Biochemist: How does a binder cover exposed aromatic and aliphatic side chains while also accommodating the aspartates and arginines around them? That is the problem at this site on a polymerase nucleotidyl transferase domain-containing protein from Bacteroidota.

The target sequence is: MIDLIKNNTEALASICVEHYVKSLHLFGSAAKGDFNPKKSDLDFVVEFNDAIDPIDYADNFFSLLDALKQLFQKEVDLLSFRALRNQVIISEFNNTKVQLYAA

The starting minibinder, 91 residues long, is: MKLKEKILRYAHHELDYSKKKGYPFEYALEAVEVLIEEIIEVLGKFSEEFLREVFSEIEEKIEEIVDDEEELERVKKLEREKFEKILRKQQ

Computed backbone of the complex, before any changes:
């Protein structure tokens, strides 16, 4: 998991800039080192820059999702930071998160 | 892509994500509500017909993915409450 991220750091940063990303974190099994490359999805939480137009939010979200899938050649699950409300999810995120990008 | 389709694509994604991970569907619905409210801030209000179309399709998705009957009724009630809340805020 870490090597996959390290080998793609510059490309990831470019993708994040292009998609108005304020921060991007990996969390869950991939972040904990329990990652099974054959079966595990990569789980990310994204926070977007407040300047993004709400009308463009969905298109930007899915464009980012597709770019991450292409970059890592894996299934990617993407969760918006603004949708984090469940304390169990927040706890897992805070306990496992690895910051991959910050603007 | 039309604005309705963009909103629904996002809503379906959040609901599918919640189902896949076993998260409460309330959080998907809240994320969609926030997006709709932010769009209203930019564009002004939506017609009642537009909002009914959006929430009707969200309800259809909920009926497709929620297996438990008690949970299904609870989530549908919540979705309808958010619809009514948005309508009232626009009045």
């Amino acid at each position: 998991m870490i090597d996959l991220i390290k080998n793609n750091t510059e490309a990831l940063a470019s993708i994040c800039v292009e998609h108005y990303v304020k921060s991007l974190h990996l969390f869950g099994s991939a972040a904990k080192g329990d990652f099974n490359p054959k079966k595990s999805d990569l789980d990310f939480v994204v926070e977007f820059n407040d300047a993004i137009d709400p009308i463009d939010y969905a298109d930007n979200f899915f464009s980012l999702l597709d770019a991450l899938k292409q970059l890592f050649q894996k299934e990617v699950d993407l969760l918006s930071f603004r949708a984090l409300r469940n304390q169990v999810i927040i706890s897992e995120f805070n306990n496992t998160k690895v910051q991959l990008y910050a603007a | 892509m039309k604005l309705k389709e963009k909103i629904l694509r996002y809503a379906h994604h959040e609901l599918d994500y919640s189902k896949k991970k076993g998260y409460p569907f309330e959080y998907a619905l809240e994320a969609v509500e926030v997006l709709i409210e932010e769009i209203i801030e930019v564009l002004g209000k939506f017609s009642e017909e537009f909002l009914r179309e959006v929430f009707s399709e969200i309800e259809e998705k909920i009926e497709e993915i929620v297996d438990d009957e008690e949970e299904l009724e609870r989530v549908k009630k919540l979705e309808r409450e958010k619809f009514e809340k948005i309508l009232r805020k626009q009045q």

Structural biologist: Every structure and binding effect we discuss is a computed prediction, not a measurement.

Biochemist: The first round is E14Q, in the binder's first helix. Is it predicted to bind less well than the starting design?

Structural biologist: No, comparable binding is expected. Binder Glu14 only grazes target Phe61, Leu79, Ser80 and Ala83, and Gln14 grazes just Phe61. The charge seems to matter little at such a marginal contact, and the starting design stays.

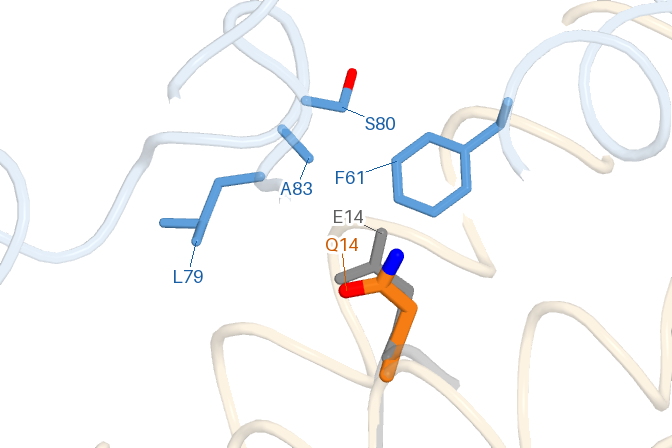
E14Q near target Phe61, Leu79, Ser80 and Ala83, with the old side chain gray, the new one orange and target residues blue. In every panel, a dashed line is a polar contact in that particular model; the text follows the consensus of the predictions, so the two can differ.

Biochemist: What happens to binding with L3I, near the start of that helix?

Structural biologist: It is predicted to weaken, so Leu3 stays. That leucine brushes target Ile55, whereas isoleucine makes no lasting contact. Branching closer to the backbone may cost reach or suit the helix less well.

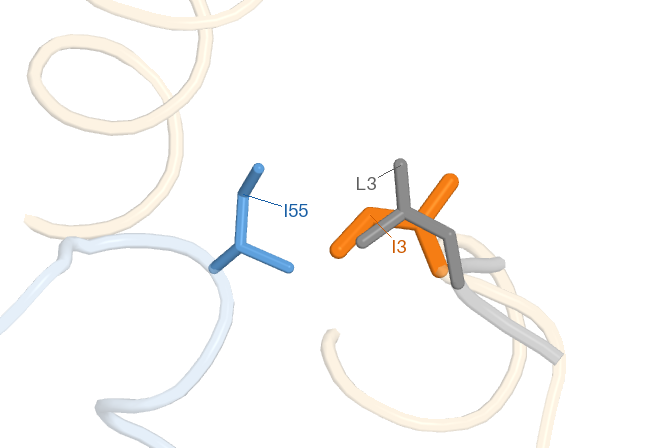
L3I beside target Ile55.

Biochemist: Does Y10W with Y23F bind more tightly or more loosely than the best design so far?

Structural biologist: Neither; predicted binding is about the same, and the pair is set aside. In the binder's first helix, Trp10 keeps target Phe61 but trades Tyr57 for Ser80. In the following loop, Phe23 keeps target Ile89 and adds Asn86 and Val88. Losses elsewhere, including binder Glu30's salt bridge to target Arg85, may offset the gains.

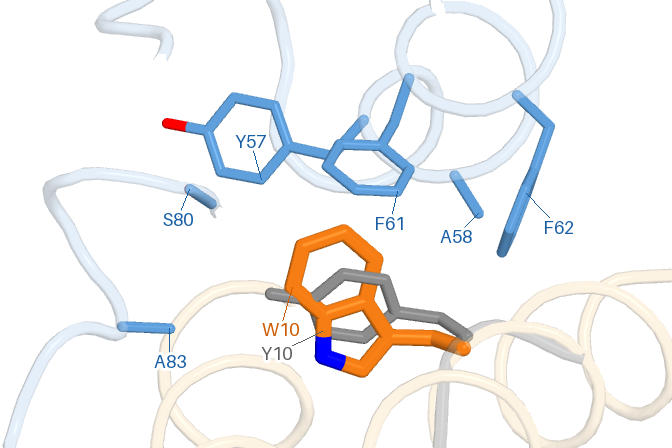
Y10W among target Tyr57, Phe61, Phe62 and Ser80.

Biochemist: Is K6L with H13F, both in the first helix, worth pursuing?

Structural biologist: No, it is predicted to bind far worse. Binder Phe13 adds target Leu65 and Leu78 to the histidine's contacts with Phe61 and Phe62. But binder Leu6 rests on target Ala58, giving up lysine's salt bridge to Asp59, and the bridge to target Arg85 also goes. Lost charge pairing may outweigh the extra packing, though neither mutation is isolated.

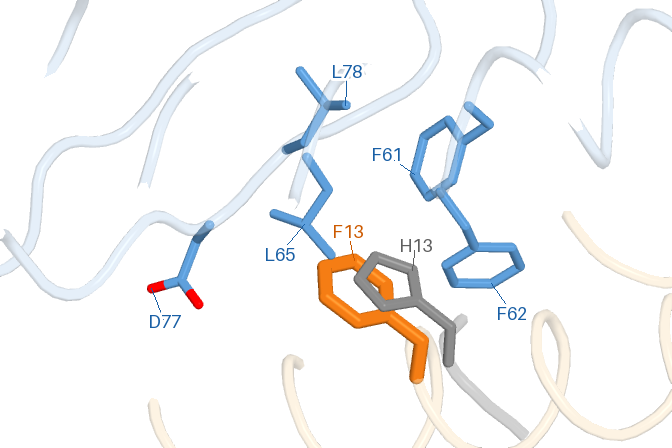
H13F with target Phe61, Phe62, Leu65 and Leu78.

Biochemist: Will the target be bound less tightly after R9Y and E30Q?

Structural biologist: Yes, much less tightly, by prediction. Binder position 9, in the first helix, lies against target Phe62 either way. In the second helix, Gln30 still touches target Arg85, but a neutral amide cannot keep glutamate's salt bridge. That may contribute, although the bridge also disappears with Y10W and Y23F at no net cost, so R9Y could matter too.

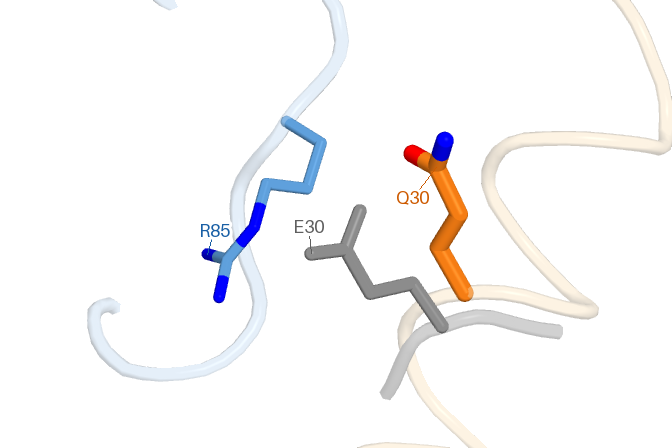
E30Q beside target Arg85.

Biochemist: Where does K21Q with V42W land relative to the best design so far?

Structural biologist: Far below it in predicted binding, so we still have the starting design. Binder Lys21, late in the first helix, pairs with target Asp43 and Asp77, while glutamine scarcely reaches Asp77. In the second helix, Trp42 keeps target Pro54 and adds Asp53. Removing a positive charge from the acidic patch could be costly, as could the added bulk.

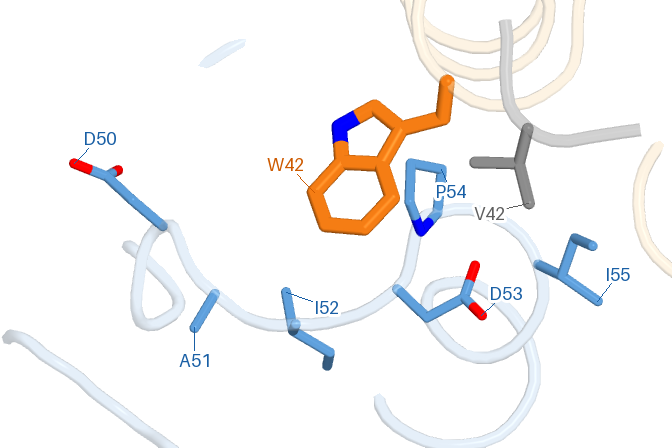
V42W near target Asp53, Pro54 and Ile55.

Biochemist: Would Y17F be expected to bind less well than the best design so far?

Structural biologist: No, it is predicted to bind far better, and this becomes the best design so far. Either ring, on the binder's first helix, sits against target Asp77 and Leu79. The gains appear elsewhere: binder Tyr23, Glu30 and Val34 now meet target Leu79, Ala83 and Arg82, respectively. Perhaps shedding a hydroxyl that is costly to bury lets the binder settle more snugly.

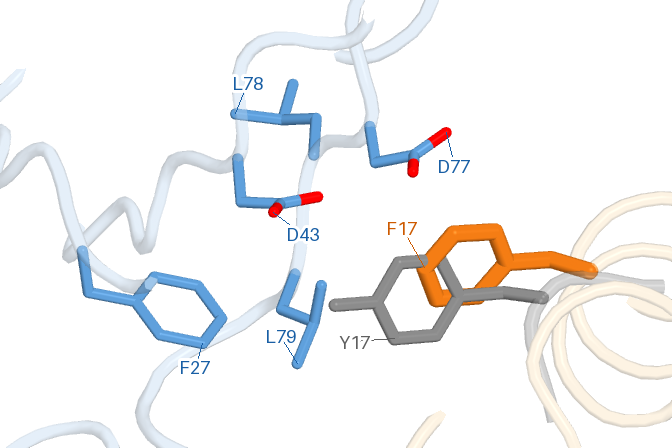
Y17F with target Phe27, Asp43, Asp77, Leu78 and Leu79.

Biochemist: What happens if we add K6I and Y27F to that design?

Structural biologist: Predicted binding gets far weaker, and both are dropped. Beforehand, binder Lys6 pairs with target Asp59. Binder Tyr27, in the second helix, by now lies against target Leu79, Ala83 and Leu84 and hydrogen-bonds to the Ser80 backbone. The mutations remove the groups behind both polar interactions, a plausible cause, but the variant cannot be placed reliably on the target, so its contacts are unknown.

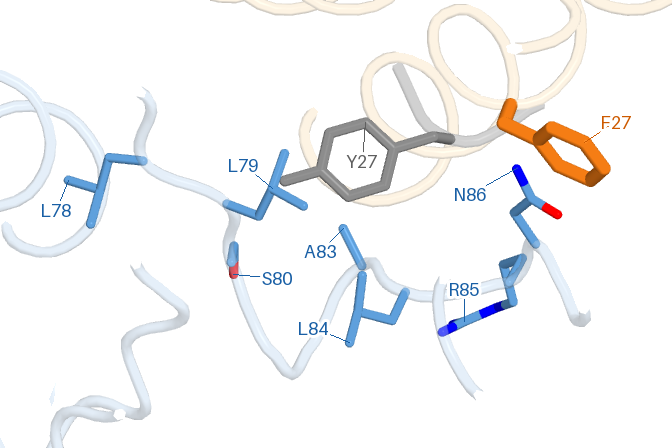
Y27F with target Leu79, Ser80, Ala83 and Leu84.

Biochemist: Does E38D with L43H, in the second helix, bind more tightly or more loosely?

Structural biologist: More tightly, as modelled, and both carry forward. Binder Asp38 retains glutamate's contact with target Pro54 and its salt bridge to Arg82. Binder His43 keeps leucine's contact with target Ile55 and adds a hydrogen bond to Asp53, while binder Leu3 settles against Ile55. Histidine's ability to both pack and hydrogen-bond may suit this edge, but the gain belongs to the pair.

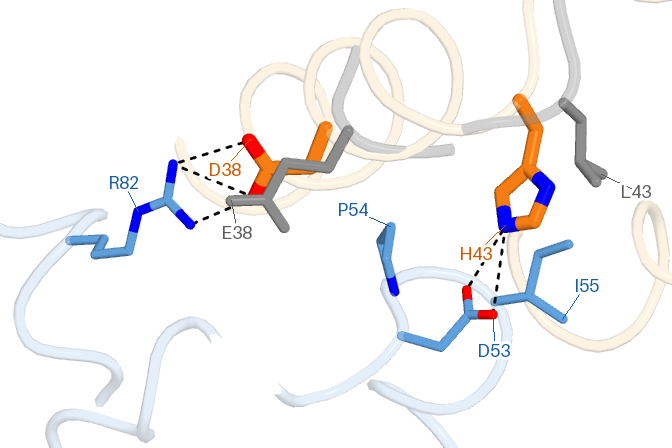
E38D and L43H with target Asp53, Pro54, Ile55 and Arg82.

Biochemist: Is R9I with D38S worth pursuing?

Structural biologist: Not for binding, which is predicted to be roughly unchanged, so neither is kept. In the best design so far, binder Arg9 pairs with target Asp59, and binder Asp38 with target Arg82. Both bridges vanish, while Ile9 and Ser38 preserve the packing on target Phe62 and Pro54. Those bridges appear dispensable, perhaps because water competes for the charges.

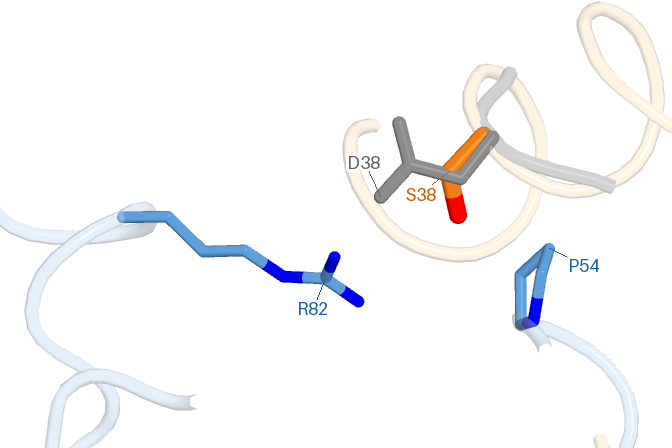
D38S beside target Pro54 and Arg82.

Biochemist: Will the target be bound less tightly after Y10F and E14N?

Structural biologist: No, about equally tightly in the prediction, and the pair is not adopted. Binder Phe10 keeps tyrosine's contacts with target Tyr57, Ala58 and Phe61 and adds Phe62. Binder Asn14 loses only a glancing touch on Phe61. The ring seems to be the useful part of position 10.

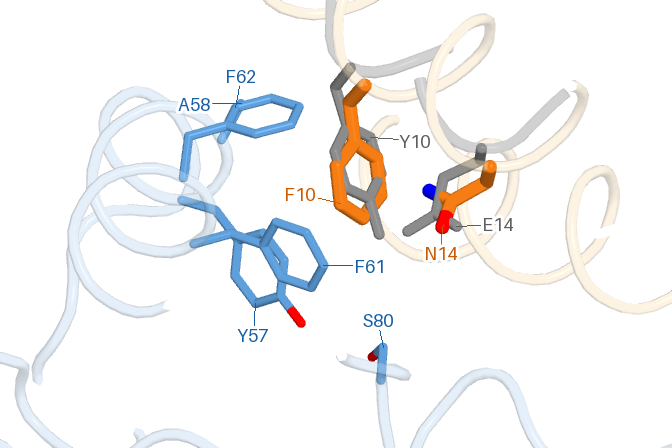
Y10F and E14N near target Tyr57, Ala58, Phe61, Phe62 and Ser80.

Biochemist: Where does L35F with V42M land?

Structural biologist: Far below the best design so far in computed binding. On the second helix, Phe35 still meets target Tyr57, and Met42 adds target Asp53 to Pro54. However, binder Tyr10 loses target Tyr57 and Ala58. Despite some new contacts elsewhere, larger side chains here may disturb the neighboring fit; either mutation could be responsible.

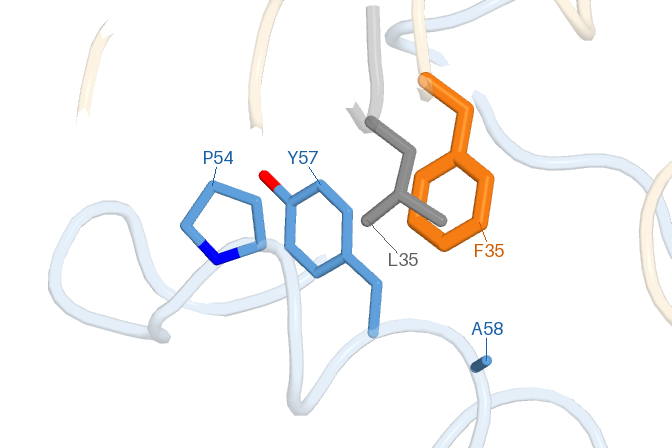
L35F beside target Pro54, Tyr57 and Ala58.

Biochemist: Is the Y27M variant expected to bind less well?

Structural biologist: Yes, it is predicted to bind worse, so binder Tyr27 stays. Methionine touches target Leu79 and Ile89 but gives up Ala83, Leu84 and the hydrogen bond to the Ser80 backbone. A flexible chain probably cannot replace a broad ring that also positions a hydroxyl.

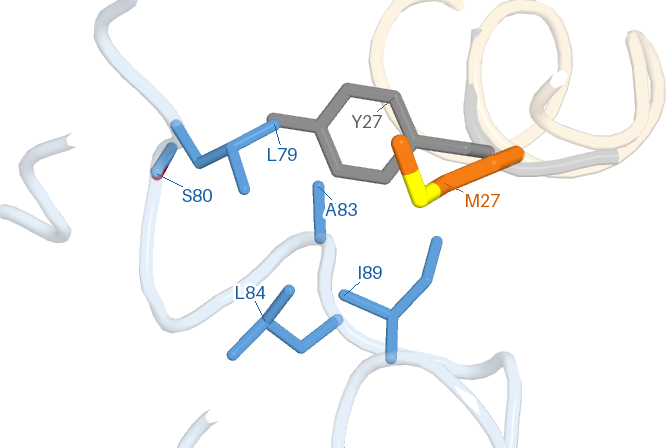
Y27M among target Leu79, Ser80, Ala83, Leu84 and Ile89.

Biochemist: What happens with Y10F alone?

Structural biologist: Very little, according to the prediction, and binder Tyr10 remains. Phenylalanine holds target Tyr57 and Phe61 while losing Ala58. This round isolates the hydroxyl, which appears to add little.

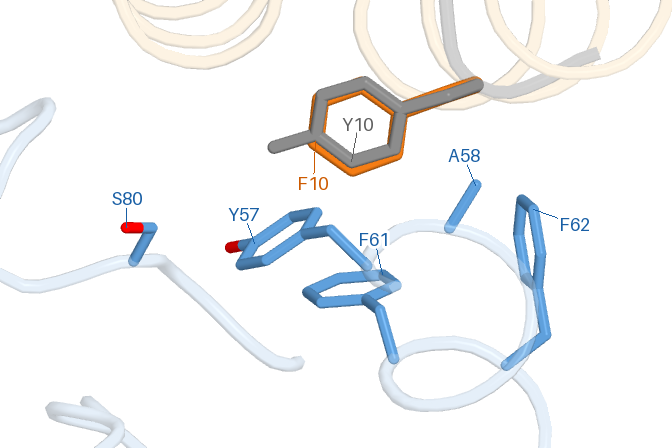
Y10F with target Tyr57, Ala58, Phe61 and Phe62.

Biochemist: Does E14N with E30D bind more tightly or more loosely than the best design so far?

Structural biologist: More tightly, by prediction, and both are kept. Binder Asn14 loses its faint contact with target Phe61, while binder Asp30 preserves packing on target Ala83 and Arg85 and the salt bridge to the latter. Binder Glu33 now also pairs with Arg85, and binder Pro24 and Tyr27 reach target Ile89. The shorter acid may draw this region closer. E14N's neutral showing alongside Y10F points toward E30D, but that mutation is never tried alone.

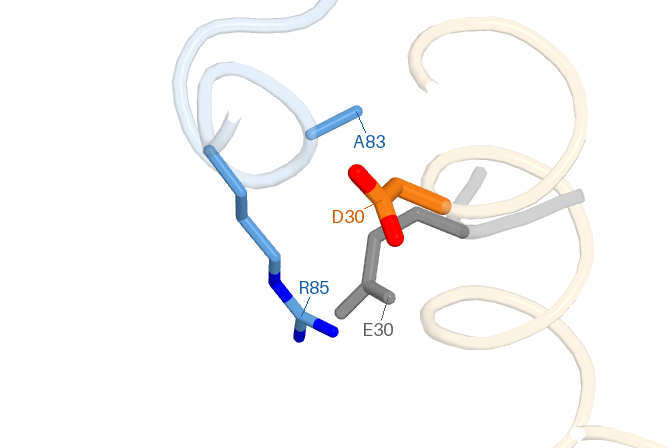
E30D beside target Ala83 and Arg85.

Biochemist: Is Y10F worth pursuing on this new background?

Structural biologist: Not for binding; it is expected to stay about level, so tyrosine is retained. Binder Phe10 keeps target Tyr57 and Phe61 and adds Phe62, while binder Tyr23 exchanges packing on target Leu79 for a hydrogen bond to Glu92. Again, either ring seems to serve.

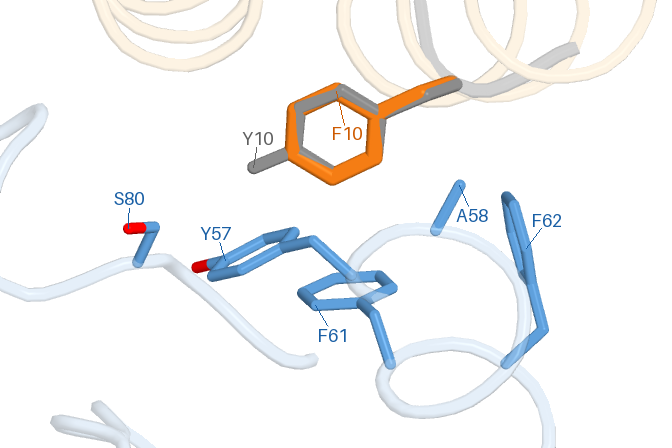
Y10F near target Tyr57, Phe61, Phe62 and Ser80.

Biochemist: Which design is best overall?

Structural biologist: The one carrying E14N, Y17F, E30D, E38D and L43H. It is predicted to bind far better than the start, with a confidently modelled interface.

Its sequence is: MKLKEKILRYAHHNLDFSKKKGYPFEYALDAVEVLIEDIIEVHGKFSEEFLREVFSEIEEKIEEIVDDEEELERVKKLEREKFEKILRKQQ

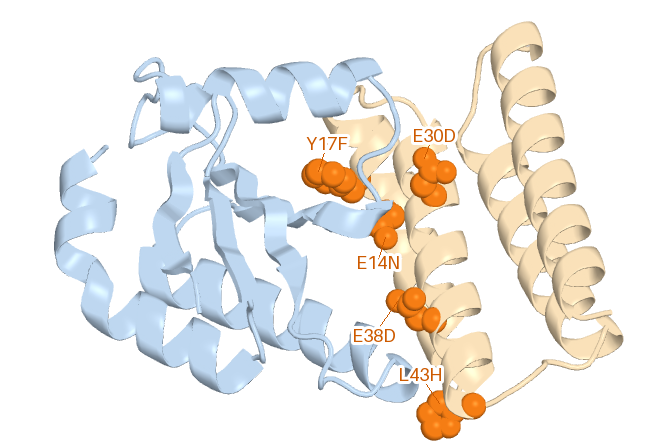
The final complex, with the target pale blue, the binder pale orange and side chains that differ from the start as orange spheres.

Biochemist: So what does this target want from a binder?

Structural biologist: The predictions favor aromatic rings around target Leu79: phenylalanine at binder position 17, and tyrosine at 27, where it can hydrogen-bond to the target backbone. Binder position 10, against target Phe61, accepts either ring.

Around those rings, they favor binder Lys6 facing target Asp59, binder Lys21 facing target Asp43 and Asp77, and a short acid at binder position 30 facing target Arg85. Binder His43 suits target Asp53 and Ile55, while the salt bridges from binder positions 9 and 38 look optional. All these polar preferences come from paired mutations, so they are less certain.

The predictions discourage isoleucine at binder position 3 and methionine at 27. With the same caution about pairs, they also argue against neutralizing positions 6, 21 or 30, and favor keeping the modest aliphatic side chains at 35 and 42 over adding bulk near target Tyr57 and Pro54.